Target, a membrane lipoprotein from unclassified Caudoviricetes (possibly one domain of it): MMNKLLILIAALSTPAMAEPVSCDAIGQVAESIMMARQAEQPISKVMALVDGHGMSAVKPLVIEAYKRSSYSTESYQKKAIAEFRNDIELICYEGK

Starting nanobody (VHH): EVQLVESGGGVVQPGGSLRLSCAASGSTFSIDFAAWYRQAPGKQRELVALIDTADFIKSADSVKGRFTISRVNAKDTVYLQMNSLRPEDTALYYCYMLRITLKGLWEYWGQGTLVTVSS

This is the structural model for those sequences.
């Protein structure tokens, strides 16, 4: 599981510019995706939006977010979002 | 209700430049994802450029090096700087914004602003 996310983050770092994508930037993307999960949006709707806008590279991140539980209270939702973002940033830093 | 207000379209000669603006009116909110699309007569709507909260940018191959999407963090405004314009860039340009909240996903489309490139 962790190795697949590490490979994904490396794949999001485009080789064309030779500069890696910042871990903060990947964390912000992860935060937005988990917010959609906590809003209980159907995964098919999120995947369709990702495809429709040419953002297919983030699909593995969507899958990882949707493996996590969603909550009904705002405090638990915010915690789930922060934890997911932090986990993704940690994986990003580990691959550097 | 949020409405997108587009501006900056017009008539320009080949090689010229235009700057399109798109502002969200009605409330202040963070933009999670913004894009410019265009539709030329007789063609399907196509993505021109996109930008997200992480400043990931993707542009259509046909406009790379000529068009630049940007946004200002302190404003709910997205820009498209269009340089080295060609007759094939003539189209109706639409702004798109996505907002993600704990209550749902909100998609917004502008009415479009016309860009005409002709001598």
């Amino acid at each position: 599981m962790m190795n697949k996310l590490l490979i994904l983050i490396a794949a999001l770092s485009t080789p064309a510019m030779a500069e890696p994508v910042s871990c903060d930037a990947i964390g912000q993307v992860a935060e937005s995706i988990m917010m959609a999960r906590q809003a209980e949006q159907p995964i098919s709707k999120v995947m369709a939006l990702v495809d429709g806008h040419g953002m297919s590279a983030v699909k593995p991140l969507v899958i990882e977010a949707y493996k996590r539980s969603s909550y009904s209270t705002e405090s638990y939702q915010k915690k789930a979002i922060a934890e997911f973002r932090n986990d993704i940033e940690l994986i990003c830093y580990e691959g550097k | 209700e949020v409405q997108l207000v587009e501006s900056g379209g017009g008539v320009v000669q080949p090689g010229g430049s235009l700057r399109l603006s798109c502002a969200a009116s009605g409330s202040t909110f963070s933009i999670d994802f913004a894009a410019w699309y265009r539709q030329a007569p007789g063609k399907q709507r196509e993505l021109v450029a996109l930008i997200d909260t992480a400043d990931f940018i993707k542009s259509a191959d046909s406009v790379k090096g000529r068009f630049t999407i940007s946004r200002v963090n302190a404003k709910d405004t997205v820009y498209l700087q269009m340089n080295s314009l060609r007759p094939e860039d003539t189209a109706l340009y639409y702004c798109y914004m996505l907002r993600i909240t704990l209550k749902g996903l909100w998609e917004y489309w502008g009415q479009g602003t016309l860009v005409t490139v002709s001598s």

The site on the target was mostly helical, taking in the stretch from D24 to A39, residues between L49 and V58, and E74, Q77 and I81, along with nearby loops. Numbering is sequential along each chain. All structures, and all verdicts on whether a substitution helped, hurt or left binding alone, were computed rather than measured.

The first step was L102->Y in the binder's CDR3. The starting design had no reliable pose, so the leucine had no known contacts. The variant was predicted to bind worse. It did not settle on the target either, leaving no contacts to explain the loss.

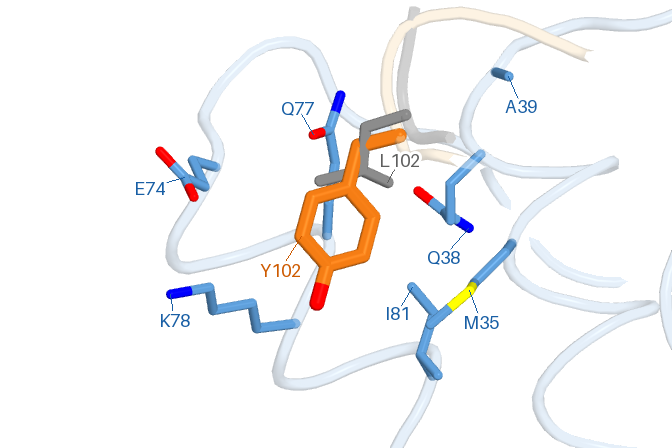
L102->Y near target M35, E74 and Q77, with the old side chain gray, the new one orange and target residues blue. In every panel, a dashed line is a polar contact in that particular model; some don't hold up in repeat predictions, and the text doesn't count them.

Next came I100->L, also in CDR3 and also without a known partner. The calculation disfavored it. The pose stayed uncertain, so why moving a methyl branch mattered was unclear.

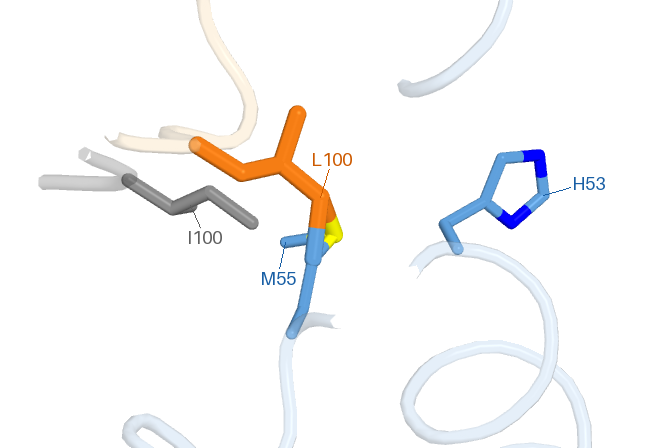
I100->L near target H53 and M55, with the old binder laid onto the new pose.

G104->Y replaced a CDR3 glycine whose contacts were equally undefined. It came out behind in the prediction, again without a dependable pose. The loop may have needed glycine's flexibility, and the starting design remained the running best.

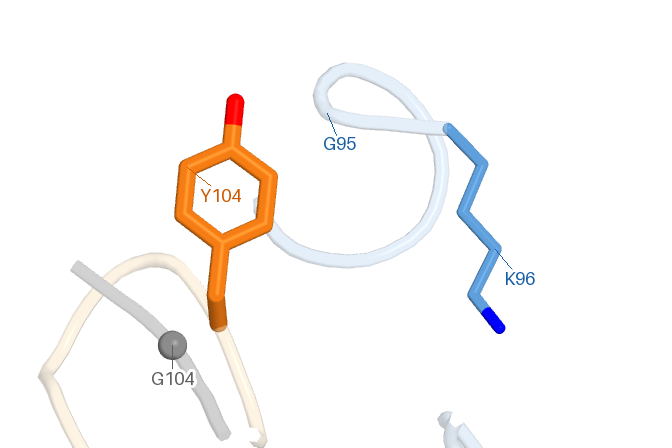
G104->Y near target G95 and K96, with the old binder laid onto the new pose.

D52->N took the charge off a CDR2 aspartate with no assignable contacts. This was a predicted gain and became the running best. The binder now had a defined pose, with N52 hydrogen bonding to the backbone of target A25. An amide can donate a hydrogen bond where a carboxylate cannot, and a neutral group probably sat more comfortably near the target's acidic D24.

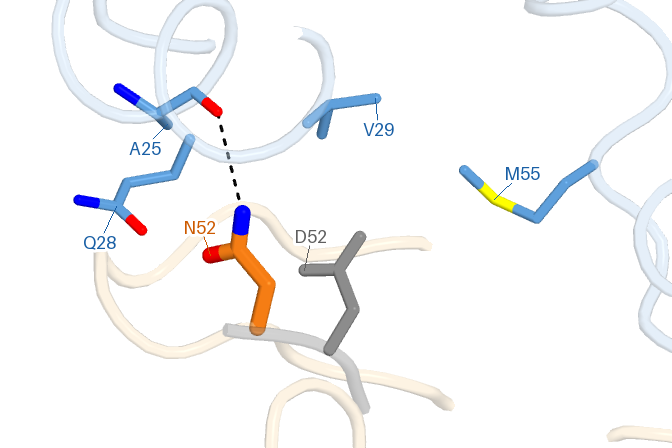
D52->N beside target A25, Q28, V29 and M55.

I31->L changed a CDR1 residue that had no persistent contact with the target. The prediction hardly moved, and I31 was kept. Leucine stayed off the interface too, which likely explained the indifference.

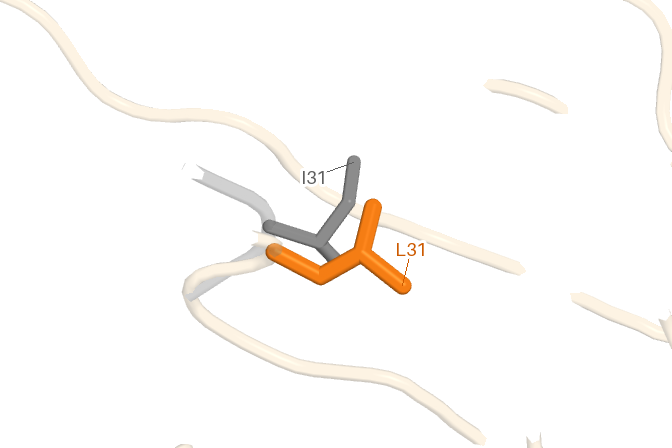
I31->L, with no target residue close enough to draw.

L102->F altered a leucine that now rested against target M35, E74 and Q77. The calculation strongly disfavored it. No credible pose remained, suggesting that a rigid ring fitted poorly where the smaller aliphatic side chain had lain.

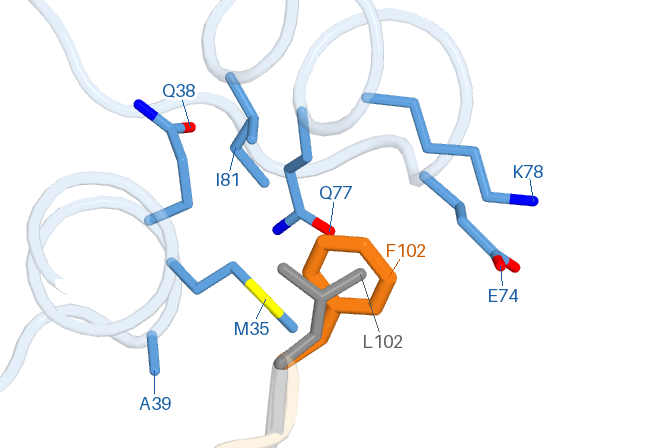
L102->F near target M35, Q38, E74 and Q77.

In CDR2, K58->W replaced a lysine that hydrogen bonded to the backbone of target G54 and lay against G54 and M55. The result was a large predicted loss. The pose became uncertain, perhaps because the indole was too bulky for that spot.

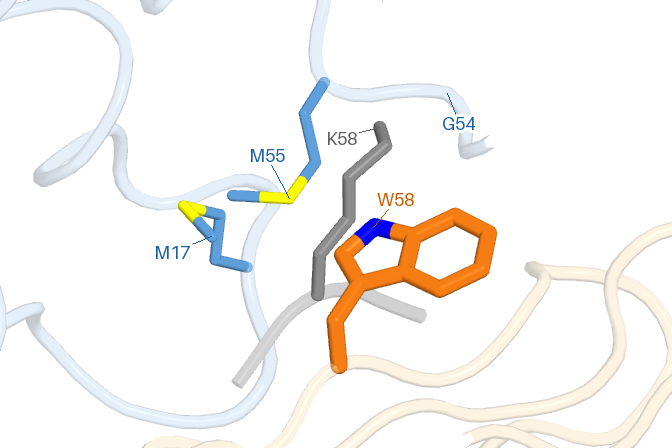
K58->W near target M17, G54 and M55.

K58->V exchanged the same lysine, with its hold on target G54 and M55, for a short branched residue. This variant was predicted to bind far better and took over as the running best. Valine only grazed target M17 and G54. Elsewhere, binder F33 gained packing on target M55 and binder D55 a hydrogen bond to target S22, while binder F56 left target A25. The benefit seemed indirect, with a small side chain letting the surrounding loops seat better.

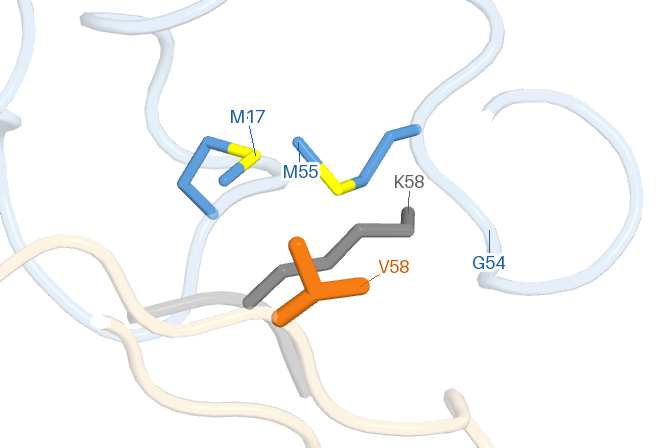
K58->V near target M17, G54 and M55.

Y96->M, at the base of CDR3, removed a tyrosine that both packed against and hydrogen bonded to target H53. It was favored by the calculation and carried forward. Methionine kept only the packing, but binder F33, F56 and L98 picked up target V29, V58 and L49, respectively. A flexible side chain probably let these hydrophobic surfaces close up, outweighing the lost hydrogen bond.

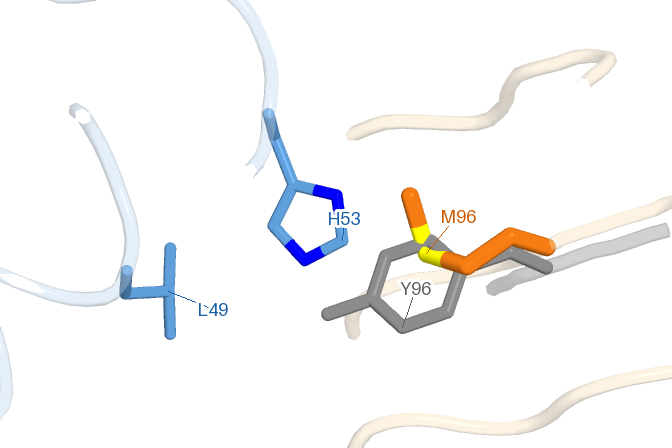
Y96->M beside target L49 and H53.

D55->E lengthened the CDR2 aspartate that hydrogen bonded to target S22. Predicted binding was about the same, so D55 stayed. Glutamate lost that bond and merely brushed target A25, while binder A54 and F56 gained packing on target D24 and A25, respectively. These changes may have cancelled out.

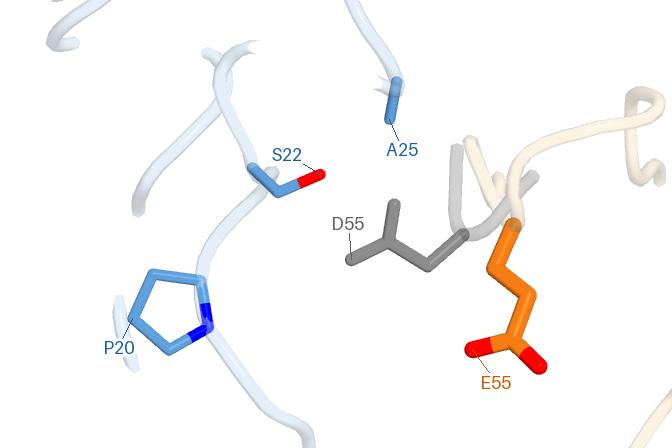
D55->E near target P20, S22 and A25.

L50->P replaced a CDR2 leucine nestled against target H53 and M55. It came out far behind in the prediction. The model could no longer place the binder reliably, plausibly because proline both shortened the side chain and disturbed the strand leading into the loop.

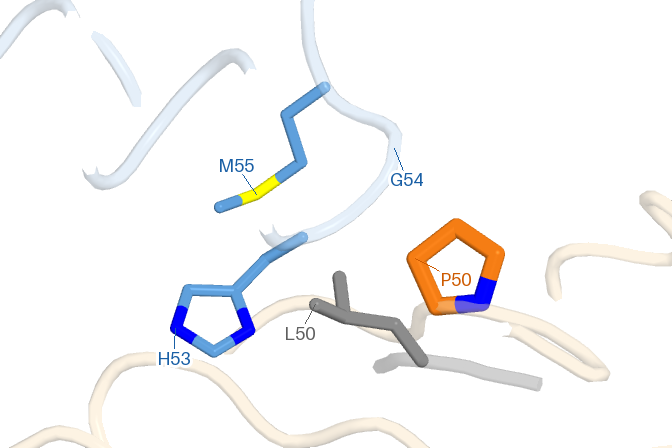
L50->P near target H53, G54 and M55.

S59->A trimmed a CDR2 serine with no lasting target contact. The calculation found little difference, and serine was retained. Alanine made no steady contact either, and although binder L50 lost its packing on target H53, position 59 appeared to matter little.

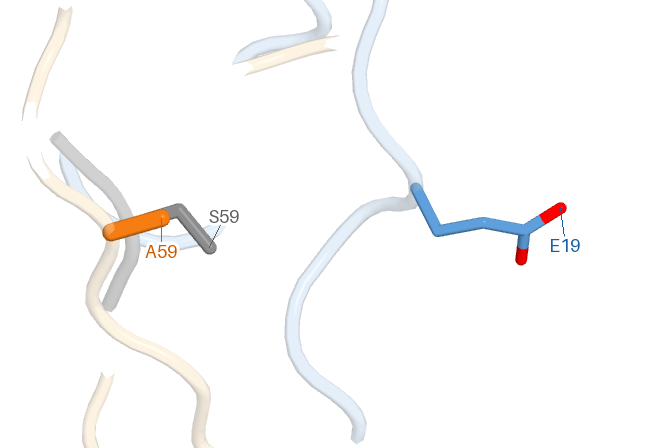
S59->A near target E19.

N52->Y replaced the asparagine bonded to the backbone of target A25. The variant was predicted to bind much worse. Tyrosine packed against target Q28, V29 and S32 and hydrogen bonded to S32 and the Q28 backbone. However, binder F33 lost target S32, binder T53 lost its bond to target Q28, and binder L102 lost target Q38. The ring apparently made its contacts at the expense of other residues.

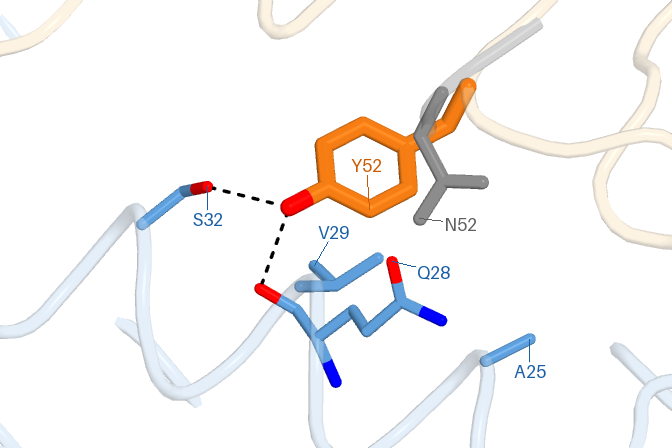
N52->Y beside target A25, Q28, V29 and S32.

L102->Y was then tried on the running best, where the leucine touched target M35, Q38, E74 and Q77. It gave a predicted loss. Tyrosine hydrogen bonded to target E74, packed on E74, K78 and I81, and made a backbone-to-backbone bond with A39. Binder D55 gained a bond to the target S22 backbone, but binder F33 and L105 came off target S32 and A36. As with phenylalanine, a ring seemed a poor substitute for leucine against target M35.

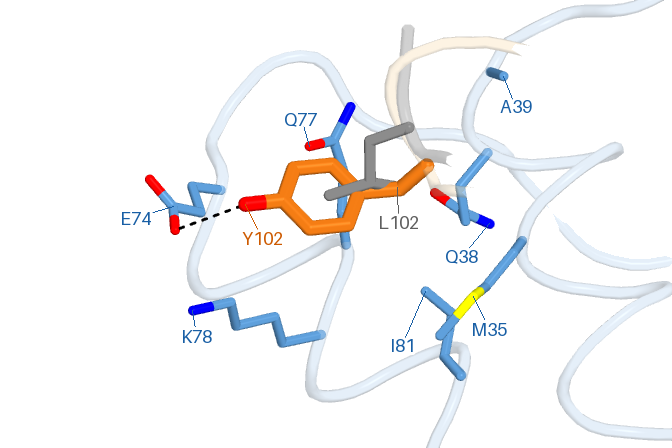
L102->Y among target M35, A39, E74, K78 and I81.

D32->N neutralized a CDR1 aspartate that hydrogen bonded to target S32. It finished level in the prediction and was not adopted. Asparagine kept the bond and added packing on the same serine, so the charge appeared dispensable.

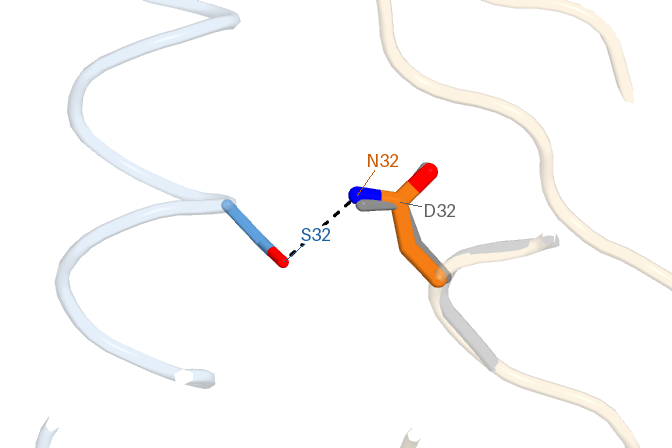
D32->N beside target S32.

V58->K restored lysine in place of the binder valine that only skimmed target G54. This was heavily disfavored by the calculation. Lysine packed on G54 and binder F56 reached target M17, but binder F33, L50 and N52 lost their contacts with target V29, H53 and A25, respectively. That supported the idea that a long side chain here kept the rest of the binder from seating.

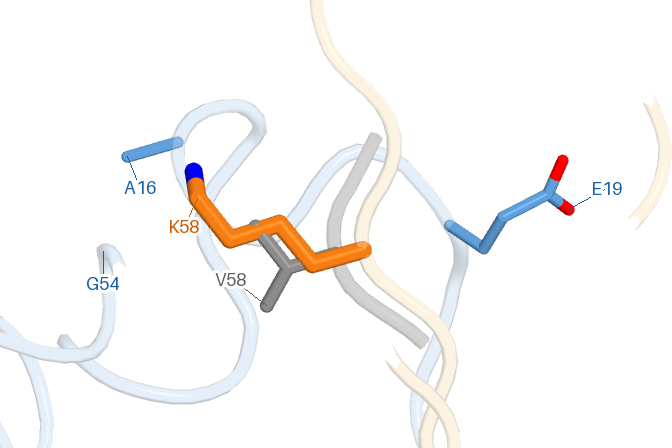
V58->K near target A16, E19 and G54.

M96->H changed the binder methionine lying against target H53. A large predicted loss followed. Histidine packed on and hydrogen bonded to H53, and binder L47, V58 and E107 gained packing on target H53, G54 and L49, respectively. Yet binder Y37 lost its own bond to H53, while binder D32 and F33 let go of target S32 and V29. Like tyrosine, a polar ring here seemed to engage H53 at a cost to the wider fit.

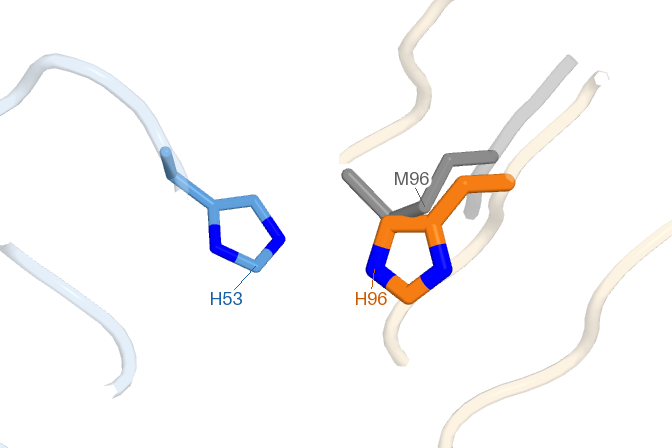
M96->H beside target H53.

I100->R replaced the CDR3 isoleucine that covered target S32, M35 and A36. The variant fell far behind in the prediction. It had no reliable pose, probably because a long, charged side chain did not suit this largely nonpolar helix face.

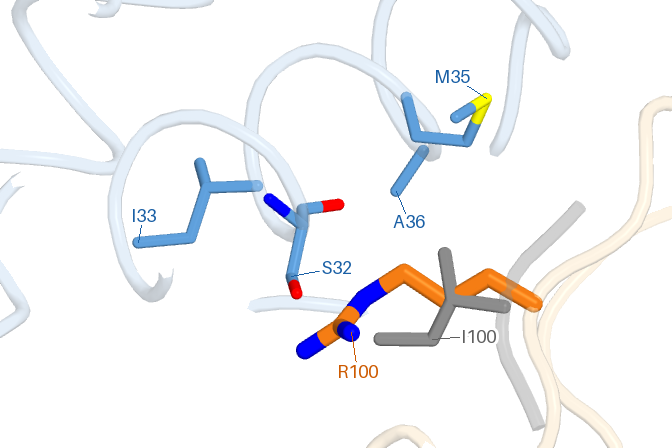
I100->R near target S32, I33, M35 and A36, with the variant laid onto the earlier design's pose.

L50->M swapped the binder leucine against target H53 and M55 for an unbranched hydrophobe. It was predicted to bind far worse. Methionine touched the same residues, but binder D32, F33 and N52 lost their contacts with target S32, V29 and A25, respectively. Together with the proline result, this suggested that leucine's particular shape helped position the binder.

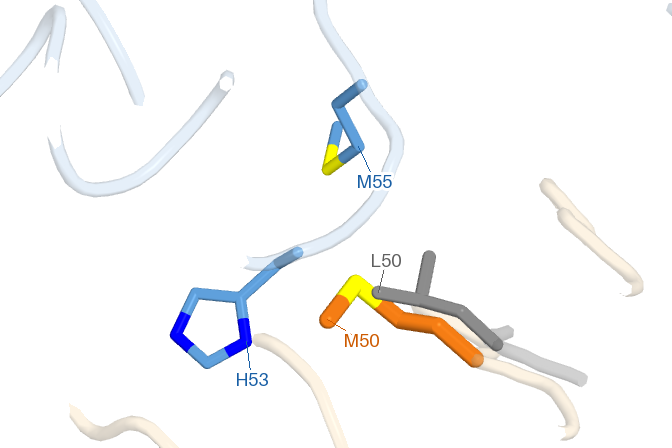
L50->M beside target H53 and M55.

The best design overall carried D52->N, K58->V and Y96->M. It had a confidently modelled interface and was predicted to bind far better than the start.

Final sequence: EVQLVESGGGVVQPGGSLRLSCAASGSTFSIDFAAWYRQAPGKQRELVALINTADFIVSADSVKGRFTISRVNAKDTVYLQMNSLRPEDTALYYCMMLRITLKGLWEYWGQGTLVTVSS

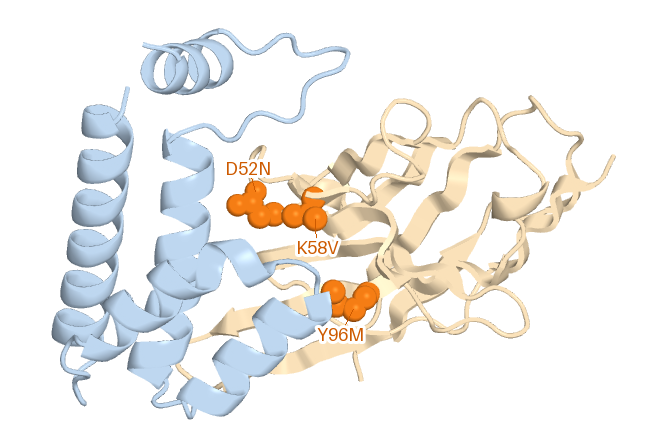
The final complex, with the target pale blue, the binder pale orange and the side chains that differ from the start as orange spheres.

For this target, the predictions favor a hydrophobic core with compact polar contacts around it. In the model, binder F33 and F56 covered target V29 and M55, while binder L50, M96 and L98 packed around target H53 and L49, and binder Y37 and E107 hydrogen bonded to H53. In CDR3, I100, L102 and L105 lay along the target's S32 to Q41 stretch, with L102 also reaching target E74 and Q77. Several of these residues were never varied, so their importance was inferred from the structure alone.

Among the binder positions tested, the calculation prefers leucine at 50 and 102, isoleucine at 100, flexible methionine at 96, a small neutral amide at 52 and a short side chain at 58. It tolerates conservative substitutions at 31, 32, 55 and 59. It disfavors rings at 52, 58, 96 and 102, lysine at 58, arginine at 100, and proline or methionine at 50. Extra contacts made by one side chain were a poor guide, since they often came with the loss of contacts elsewhere.